Mutating an antibody Fv against a bacterial thioredoxin

The target is a bacterial thioredoxin, and the binder is an antibody Fv. All structures and binding effects here come from computation, and none should be taken as an experimental result.

Target sequence: MLDNGNFDQEILEKKNVALITFTADWCRPCLLQKPVIKNLAERYANRAVIESIDVDSHEELANRYGARTLPTTVLFAQGEIIETLAGYQSEEFLISYLDMILAEVAKAAQDS

Starting design: VH: EVQLQESGTELVKPGASVKISCKASGYLFRLSPQHWVKQRPEQGLEWIGYIRPFNGRIKYNEKFKVKATLTADQSSSTAYMQLNSLTSEDSAVYFCKRDLFGKSKKDYWGQGTTLTVSS VL: DIELTQSPSSLSASLGGKVTITCKASQDVAYWFGWYQHKPGKGPRLLIHYVKELQPGIPSRFRGSGSGRDYSFSISNLEGGDIATYYCLQWLTGETFGGGTKLEIK

Predicted complex (target, then binder):
């Protein structure tokens, strides 16, 4: 469970593959994104960090990652941002992107 | 570690094309945008564009959209920039660089490729 | 595309002094903003990431600040090694460099 106190450790320092979606309760497109994020969290359990962050209670993180259009989805790997995606994203697209990131991270680990 | 090795200095005639290479190692090349920057003393640093190697997605600075063509070869971890219809205005040092992101803050640039366009 | 308007285009200052450079973006760039140093004969060097985060090895006399569209960069206790051209940079969408500020000492 990510918050202001552990985000840097869990995402940037531990270098987890992550999909982080910035949302708000007043954001109607975020309602469509929520079940997608839930399904991804189940699918990628133990393989990637998949979480939503409420912008109204996490202003510093939202500002840091430019979450002005909601929802905004940020993909991380190796302590780095891989992609920032504005607006609703389909489950199929996010699965494809996450699988590519995981494959590339696995290849890098084999070479080291 | 992270390395970006560019092709050597080029001397070319006006109207020709040139293709500059940038071989990358030590990071997630396929997933990281590869950027190109033009440097001239009077115009400073100008961003040309990036390419994301794994899917070929490209974004150009509008000033360079016709002038430059970005490609990447994932198997050799090499990014390329072709410059077309060369004029003296294209004489510059060209850098490739890794994308800026996160708190993982290392900034990596190639050594630069000097292009001279003269008749 | 996002434009960055950097001021001034050149500065002259004394050793031990302080300078301030400003940069205005055509739209809000949030934390996707930083500052580069470029010395003749060397490649550009990132000094400040995420508006105010110093890169490793950069002394605290370099400072960045700002938000939204308005950003500032200062160098205190100027040294001869600070002679360079300084650029603001955004990377919210693509990358855009400011026009640069040439700093001369004395």
């Amino acid at each position: 469970m990510l918050d202001n106190g552990n985000f840097d450790q869990e995402i940037l320092e531990k270098k987890n593959v992550a999909l982080i979606t910035f949302t708000a309760d007043w954001c109607r497109p975020c309602l469509l994104q929520k079940p997608v994020i839930k399904n991804l969290a189940e699918r990628y359990a133990n393989r990637a960090v998949i979480e939503s962050i409420d912008v109204d209670s996490h202003e510093e993180l939202a500002n840091r990652y430019g979450a002005r259009t909601l929802p905004t989805t940020v993909l991380f790997a190796q302590g780095e941002i891989i992609e920032t995606l504005a607006g609703y994203q389909s489950e199929e697209f996010l699965i494809s992107y996450l699988d590519m990131i995981l494959a590339e991270v696995a290849k890098a680990a084999q070479d080291s | 570690e992270v390395q970006l090795q560019e092709s050597g200095t080029e001397l070319v005639k006006p109207g020709a094309s040139v293709k500059i290479s940038c071989k990358a190692s030590g990071y997630l090349f396929r997933l990281s945008p590869q950027h190109w920057v033009k440097q001239r003393p009077e115009q400073g640093l100008e961003w040309i564009g990036y390419i994301r190697p794994f899917n070929g997605r490209i974004k150009y600075n509008e000033k360079f959209k016709v002038k430059a063509t970005l490609t990447a070869d994932q198997s050799s971890s090499t990014a390329y920039m072709q410059l077309n219809s060369l004029t003296s205005e294209d004489s510059a040092v060209y850098f490739c660089k890794r994308d800026l992101f996160g708190k993982s803050k290392k900034d990596y640039w190639g050594q630069g490729t000097t292009l001279t366009v003269s008749s | 595309d996002i434009e960055l308007t950097q001021s001034p285009s050149s500065l002259s200052a004394s050793l031990g002094g302080k300078v301030t450079i400003t940069c205005k973006a055509s739209q809000d760039v949030a934390y996707w903003f930083g500052w580069y140093q470029h010395k003749p004969g060397k490649g550009p060097r990132l000094l400040i990431h995420y508006v105010k985060e110093l890169q490793p090895g950069i002394p605290s006399r370099f400072r960045g600040s700002g938000s939204g569209r308005d950003y500032s960069f200062s160098i205190s206790n100027l040294e001869g090694g600070d002679i360079a051209t300084y650029y603001c940079l955004q990377w919210l969408t693509g990358e855009t460099f400011g026009g640069g500020t040439k700093l001369e000492i004395k």

Numbering runs sequentially along each chain. In the starting model, heavy-chain L28, R30, L31 and F54 lie against the target's Q78, its strand residue I82 and the helix carrying Y97, M100, I101 and E104. Heavy-chain R30, R52 and R98 form salt bridges with target E104, E83 and E80, respectively. Heavy-chain F101 and light-chain W32 pack on target I81, while light-chain D28, Y31 and Y50 cover the target's N63, R64 and R68 between them. Each candidate is made from, and compared with, the best design so far, called the reference.

The first candidate is heavy-chain R52->I, in CDR-H2. The arginine hydrogen-bonds to the backbone of target I82 and forms a salt bridge with E83. The mutation is predicted to be deleterious. The complex has no reliable pose, probably because isoleucine offers the strand neither a hydrogen-bond donor nor a positive charge.

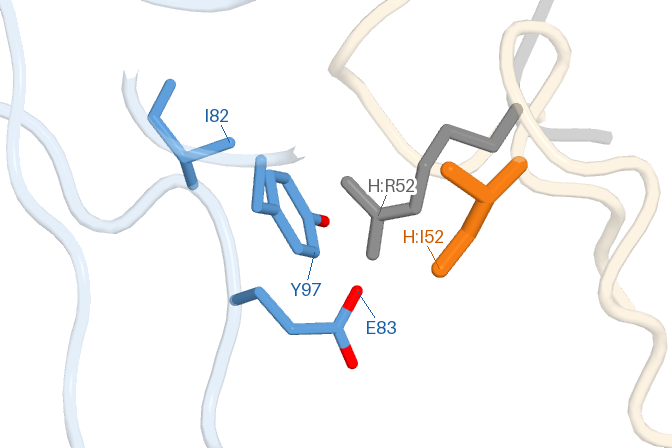
Heavy-chain R52->I near target I82, E83 and Y97, with the old side chain in gray, the new one in orange and target residues in blue. Here and below, any dashes link polar atoms that lie close in one sampled model; some don't hold up in repeat predictions, and the text doesn't count them.

Heavy-chain L28->F changes a CDR-H1 leucine that rests on Q78, in a target loop. The prediction is that this is deleterious. The binder cannot be placed with confidence, so there are no new contacts to read. A rigid ring may fit poorly in the space the leucine occupies.

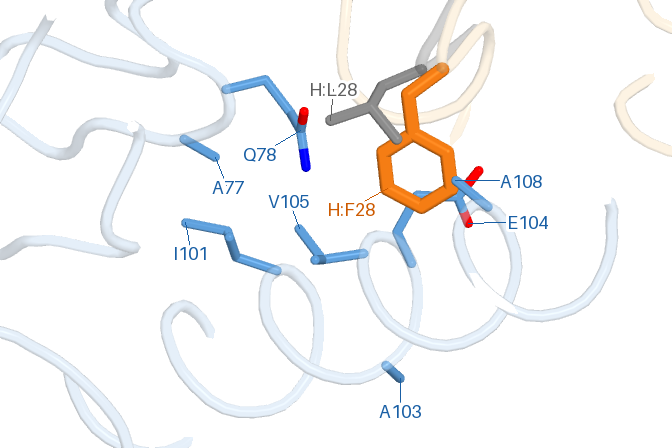
Heavy-chain L28->F, laid onto the earlier pose, near target Q78, I101, E104 and A108.

Also in CDR-H1, heavy-chain L31->Y replaces a leucine that packs on target I82, I101 and E104, where strand meets helix. This mutation is predicted to be deleterious, and the pose becomes uncertain. Tyrosine may be too large for the gap, or its hydroxyl may be unwelcome among the isoleucines.

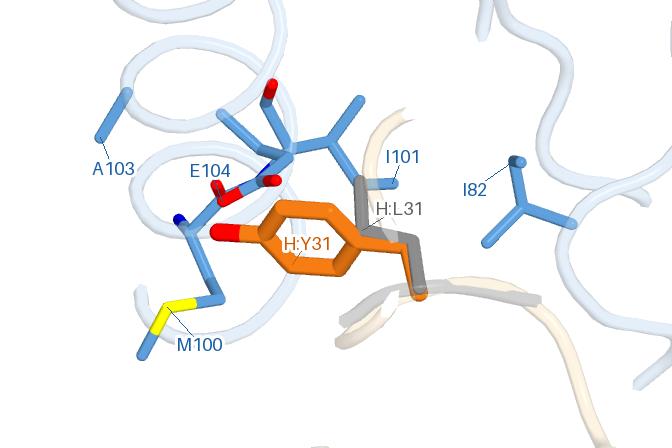
Heavy-chain L31->Y, laid onto the earlier pose, near target I82, I101 and E104.

Light-chain L92->Y alters a CDR-L3 residue with no steady target contact. The change is predicted to be beneficial, and the candidate becomes the reference. The tyrosine only grazes target G66. Its greater reach and polar tip may suit this exposed loop, although so light a contact does not fully explain the gain.

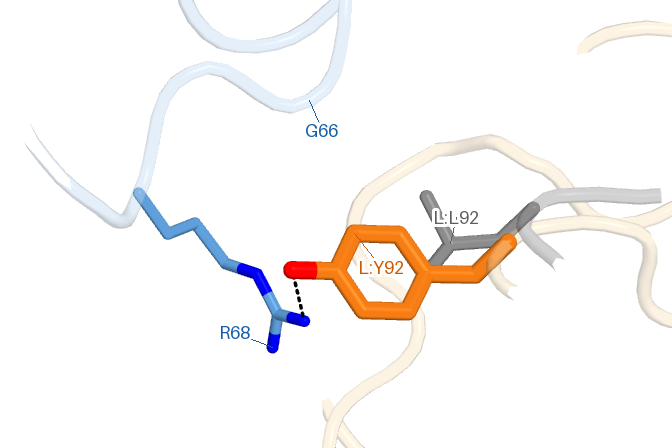
Light-chain L92->Y beside target G66 and R68.

Heavy-chain F54->G removes a CDR-H2 ring that lies on Y97 and M100 of the target helix. A deleterious effect is predicted, with no dependable placement of the binder. Glycine leaves nothing to cover this hydrophobic surface and may also loosen the loop.

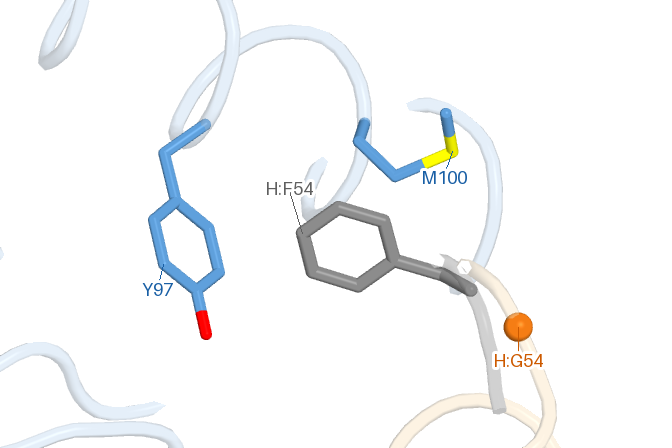
Heavy-chain F54->G, laid onto the earlier pose, near target Y97 and M100.

In CDR-L1, light-chain Y31->G takes away a tyrosine that, in the reference, packs on target N63. This is predicted to be deleterious. The model gives no trustworthy pose. Glycine may make the loop too flexible, and it offers no interaction in exchange for the one removed.

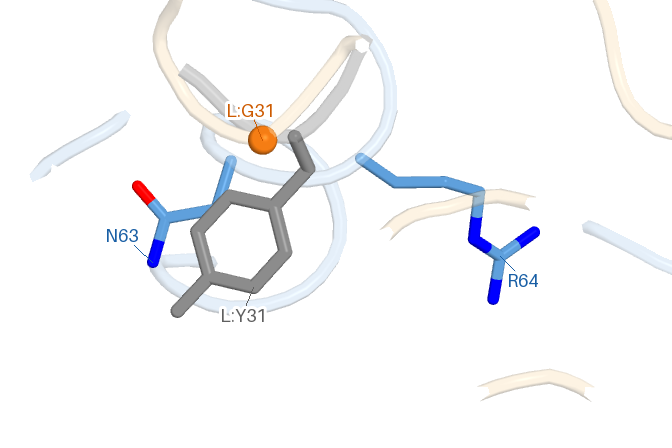
Light-chain Y31->G, laid onto the earlier pose, near target N63 and R64.

Heavy-chain L31->F again replaces the leucine lying against target I82, I101 and E104. The candidate's predicted effect is deleterious, and its pose is unresolved. Since phenylalanine and tyrosine both lose here, the size or flat shape of the ring is a likelier cause than the hydroxyl.

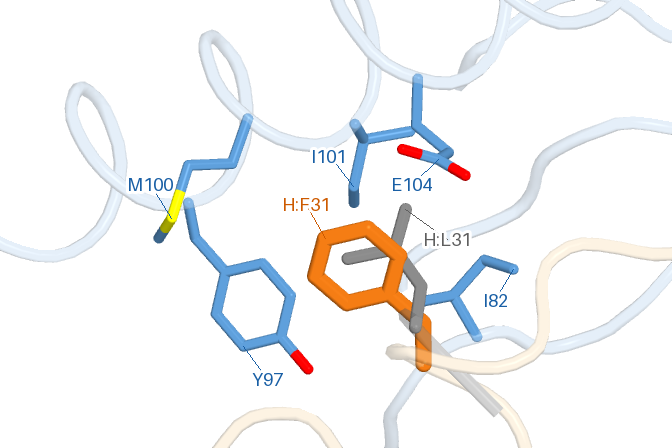
Heavy-chain L31->F near target I82, M100, I101 and E104.

Light-chain V29->A trims a CDR-L1 residue that does not steadily touch the target. The mutation is predicted to be neutral, so the reference stays. The alanine makes no steady contact either, and neighboring light-chain A30 loses its packing on target R68. That contact appears to count for little.

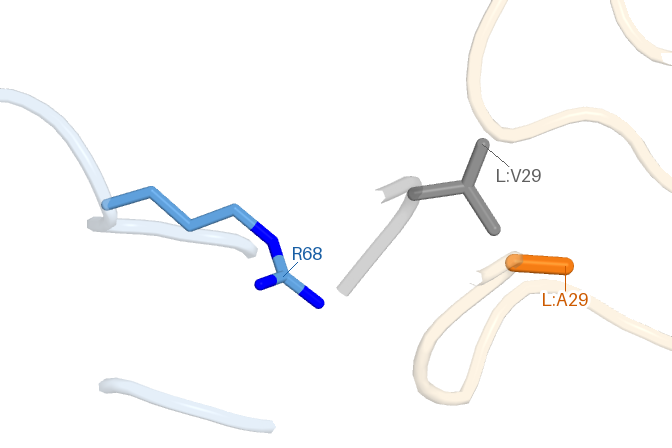
Light-chain V29->A with target R68.

Heavy-chain F54->I puts a branched aliphatic side chain in place of the ring on target Y97 and M100. It is predicted to be beneficial and is carried forward. Isoleucine keeps both contacts and adds I101. Elsewhere, heavy-chain L28 now reaches target A108, and heavy-chain R52 packs against its salt-bridge partner E83. Taken with the glycine result, this suggests that the helix needs hydrophobic cover, and that a compact side chain lets the heavy chain settle closer.

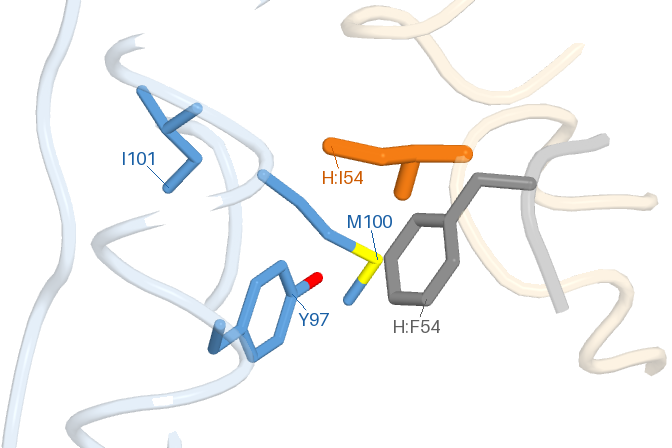
Heavy-chain F54->I against target Y97, M100 and I101.

The next mutation is heavy-chain P33->R, at a CDR-H1 proline without steady target contact. The prediction for this one is deleterious. Arginine finds no partner on the target, and packing is lost between heavy-chain L28 and target A108, heavy-chain R52 and target E83, and heavy-chain I54 and target Y97. The proline may hold the loops in shape, or the long arginine may crowd them.

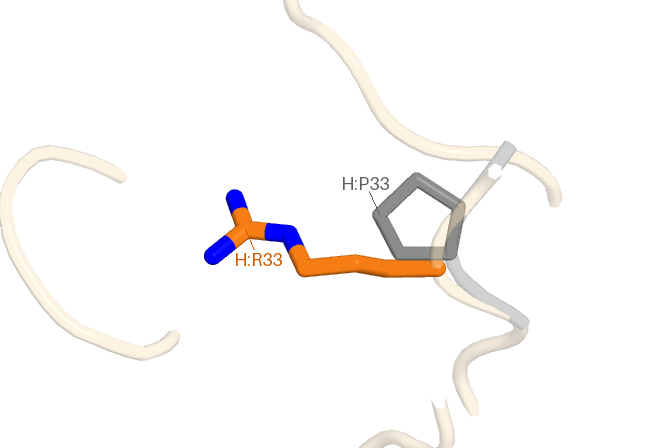
Heavy-chain P33->R, with no target residue close enough to be drawn.

In CDR-H3, heavy-chain G102->S adds a small polar side chain where glycine just brushes target I81. The effect is predicted to be beneficial, making this the new reference. Serine hydrogen-bonds to target E80, and light-chain W32 gains packing on target T84. A hydroxyl is a natural partner for the strand's carboxylate, and serine may also steady the loop.

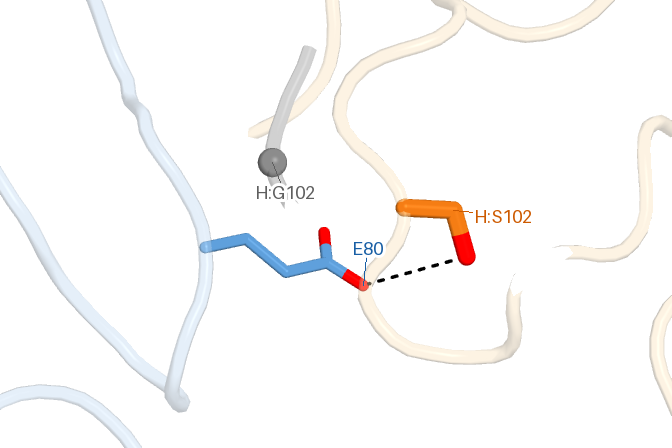
Heavy-chain G102->S beside target E80, with the old binder laid onto the new pose.

Light-chain Y92->L restores the starting residue. In the current reference, the tyrosine hydrogen-bonds to the backbone of target G66 and packs on G66 and R68. The reversal is predicted to be strongly deleterious. Leucine scarcely reaches G66, and the light-chain contacts shift: A30 leaves target R68, W32 trades target T84 for R64 and I81, and Y31 picks up target R64. The tyrosine seems to have become an anchor on this loop, with a hydrogen bond and a broad face that leucine cannot supply.

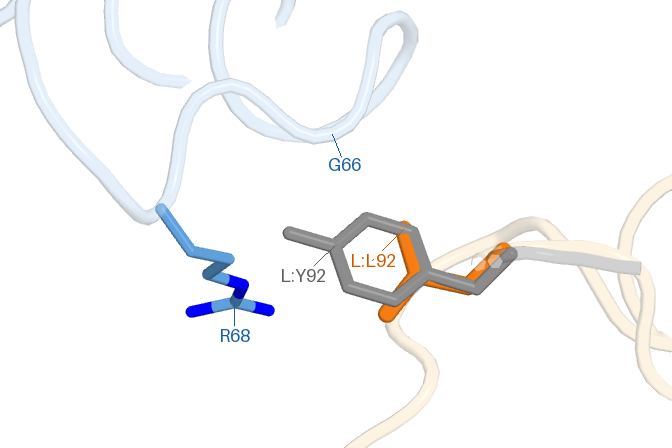
Light-chain Y92->L beside target G66 and R68.

Light-chain Y50->E places an acid in CDR-L2, where the tyrosine now only skims target R64. This mutation is predicted to be deleterious. Glutamate forms no steady contact, despite the arginine nearby. Light-chain W32 loses target G66 and T84, while light-chain Y31 gains target R64. The ring at position 50 may matter mainly as support for the neighboring CDR-L1 loop.

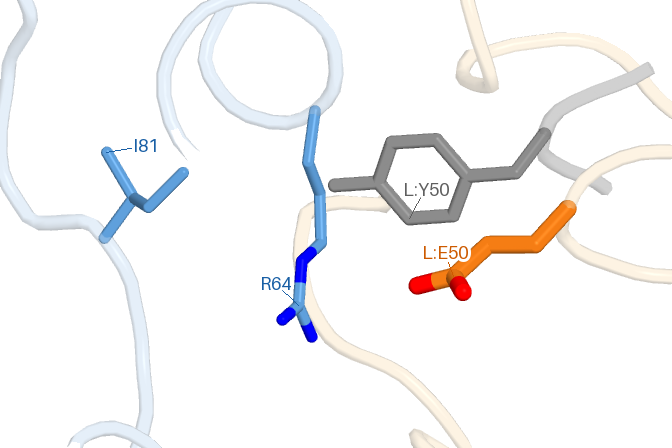
Light-chain Y50->E near target R64 and I81.

Light-chain Y31->D places an acid in CDR-L1, replacing the tyrosine that packs on target N63. A beneficial effect is predicted, and the candidate takes over as the reference. Aspartate has no steady target contact. Heavy-chain R57 gains packing on target F93, while heavy-chain S102 loses its hydrogen bond to target E80. These contacts do not clearly explain the gain. Because glycine loses at this position, removing the ring is probably not enough. Aspartate may preserve the loop's shape while adding longer-range attraction to target R64 and R68.

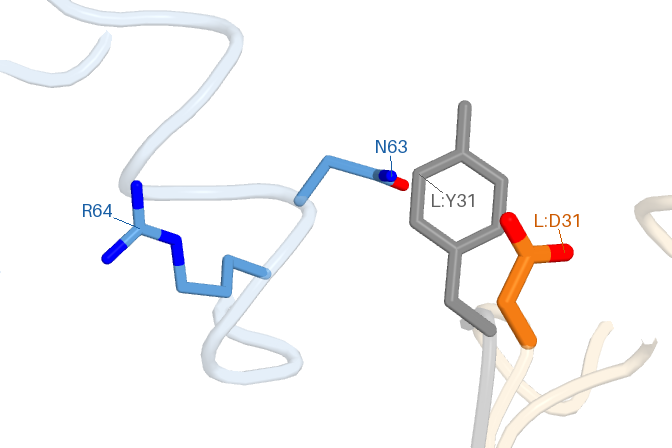
Light-chain Y31->D near target N63 and R64.

Light-chain W32->E changes the adjacent tryptophan, which now hydrogen-bonds to the backbone of target R64 and packs on Y65 and G66. The prediction is a strongly deleterious effect, and no convincing pose remains. Glutamate lacks both the indole's broad surface and its NH donor, and its charge evidently does not make up for them.

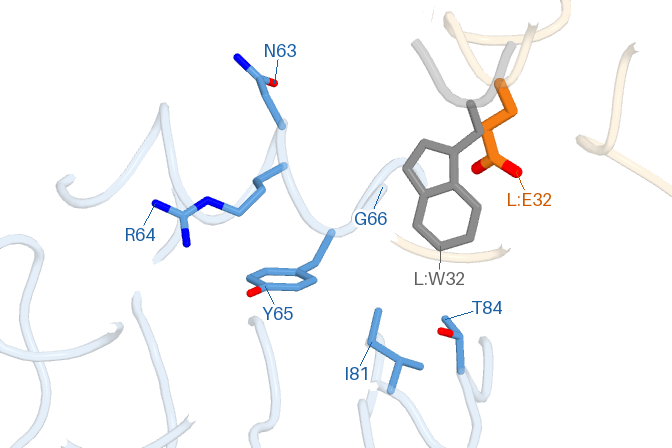
Light-chain W32->E near target R64, Y65, G66 and I81.

Light-chain W32->V replaces the same tryptophan, and its hold on target R64, Y65 and G66, with a small hydrophobic residue. This is predicted to be strongly deleterious. Valine makes only marginal contact with target R64. Light-chain Y92 also loses its hydrogen bond to target G66, and heavy-chain R57 comes off target F93. Hydrophobicity alone appears insufficient, and the indole's size and hydrogen bond probably help position the whole Fv.

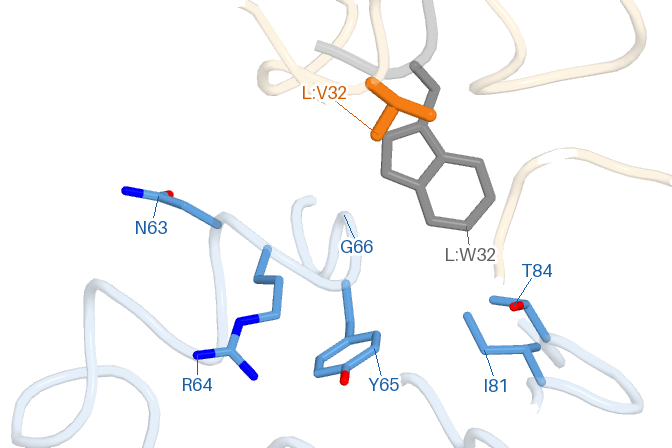
Light-chain W32->V near target R64, Y65, G66 and I81.

The best design overall carries heavy-chain F54->I/G102->S and light-chain Y31->D/L92->Y. It is predicted to bind far better than the starting design, and its interface is modelled with confidence.

Final design: VH: EVQLQESGTELVKPGASVKISCKASGYLFRLSPQHWVKQRPEQGLEWIGYIRPINGRIKYNEKFKVKATLTADQSSSTAYMQLNSLTSEDSAVYFCKRDLFSKSKKDYWGQGTTLTVSS VL: DIELTQSPSSLSASLGGKVTITCKASQDVADWFGWYQHKPGKGPRLLIHYVKELQPGIPSRFRGSGSGRDYSFSISNLEGGDIATYYCLQWYTGETFGGGTKLEIK

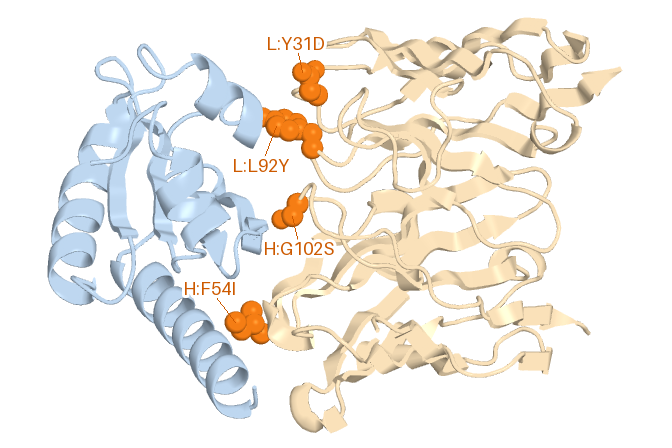
The final complex, with the target in pale blue, the binder in pale orange and the side chains that differ from the start as orange spheres.

Against the target's helix from Y97 to A108, and the neighboring Q78 and I82, the predictions favor aliphatic side chains of moderate size: heavy-chain L28, L31 and I54. Aromatic rings fare worse at all three positions, as does glycine at 54.

Along the acidic strand, the predictions favor positive charges and hydrogen-bond donors. Heavy-chain R52 engages target E83 and the I82 backbone, and serine is preferred to glycine at heavy-chain 102, beside target E80. In the final model, heavy-chain S104 and K105 also engage E80, R57 pairs with E83, R30 pairs with E104 and F101 covers I81, although no candidate tests these five binder positions.

From target R64 to R68, the predictions favor large aromatics that can also hydrogen-bond to the backbone. Light-chain W32 and Y92 fill this role, and replacing either causes the largest predicted losses. Negative charge suits some positions around this basic patch, with light-chain D28 pairing with R68 and aspartate favored at light-chain 31. The predictions argue against glutamate at light-chain 32 or 50, glycine at light-chain 31 and arginine in place of heavy-chain P33, so even residues that hardly touch the target need to be changed with care.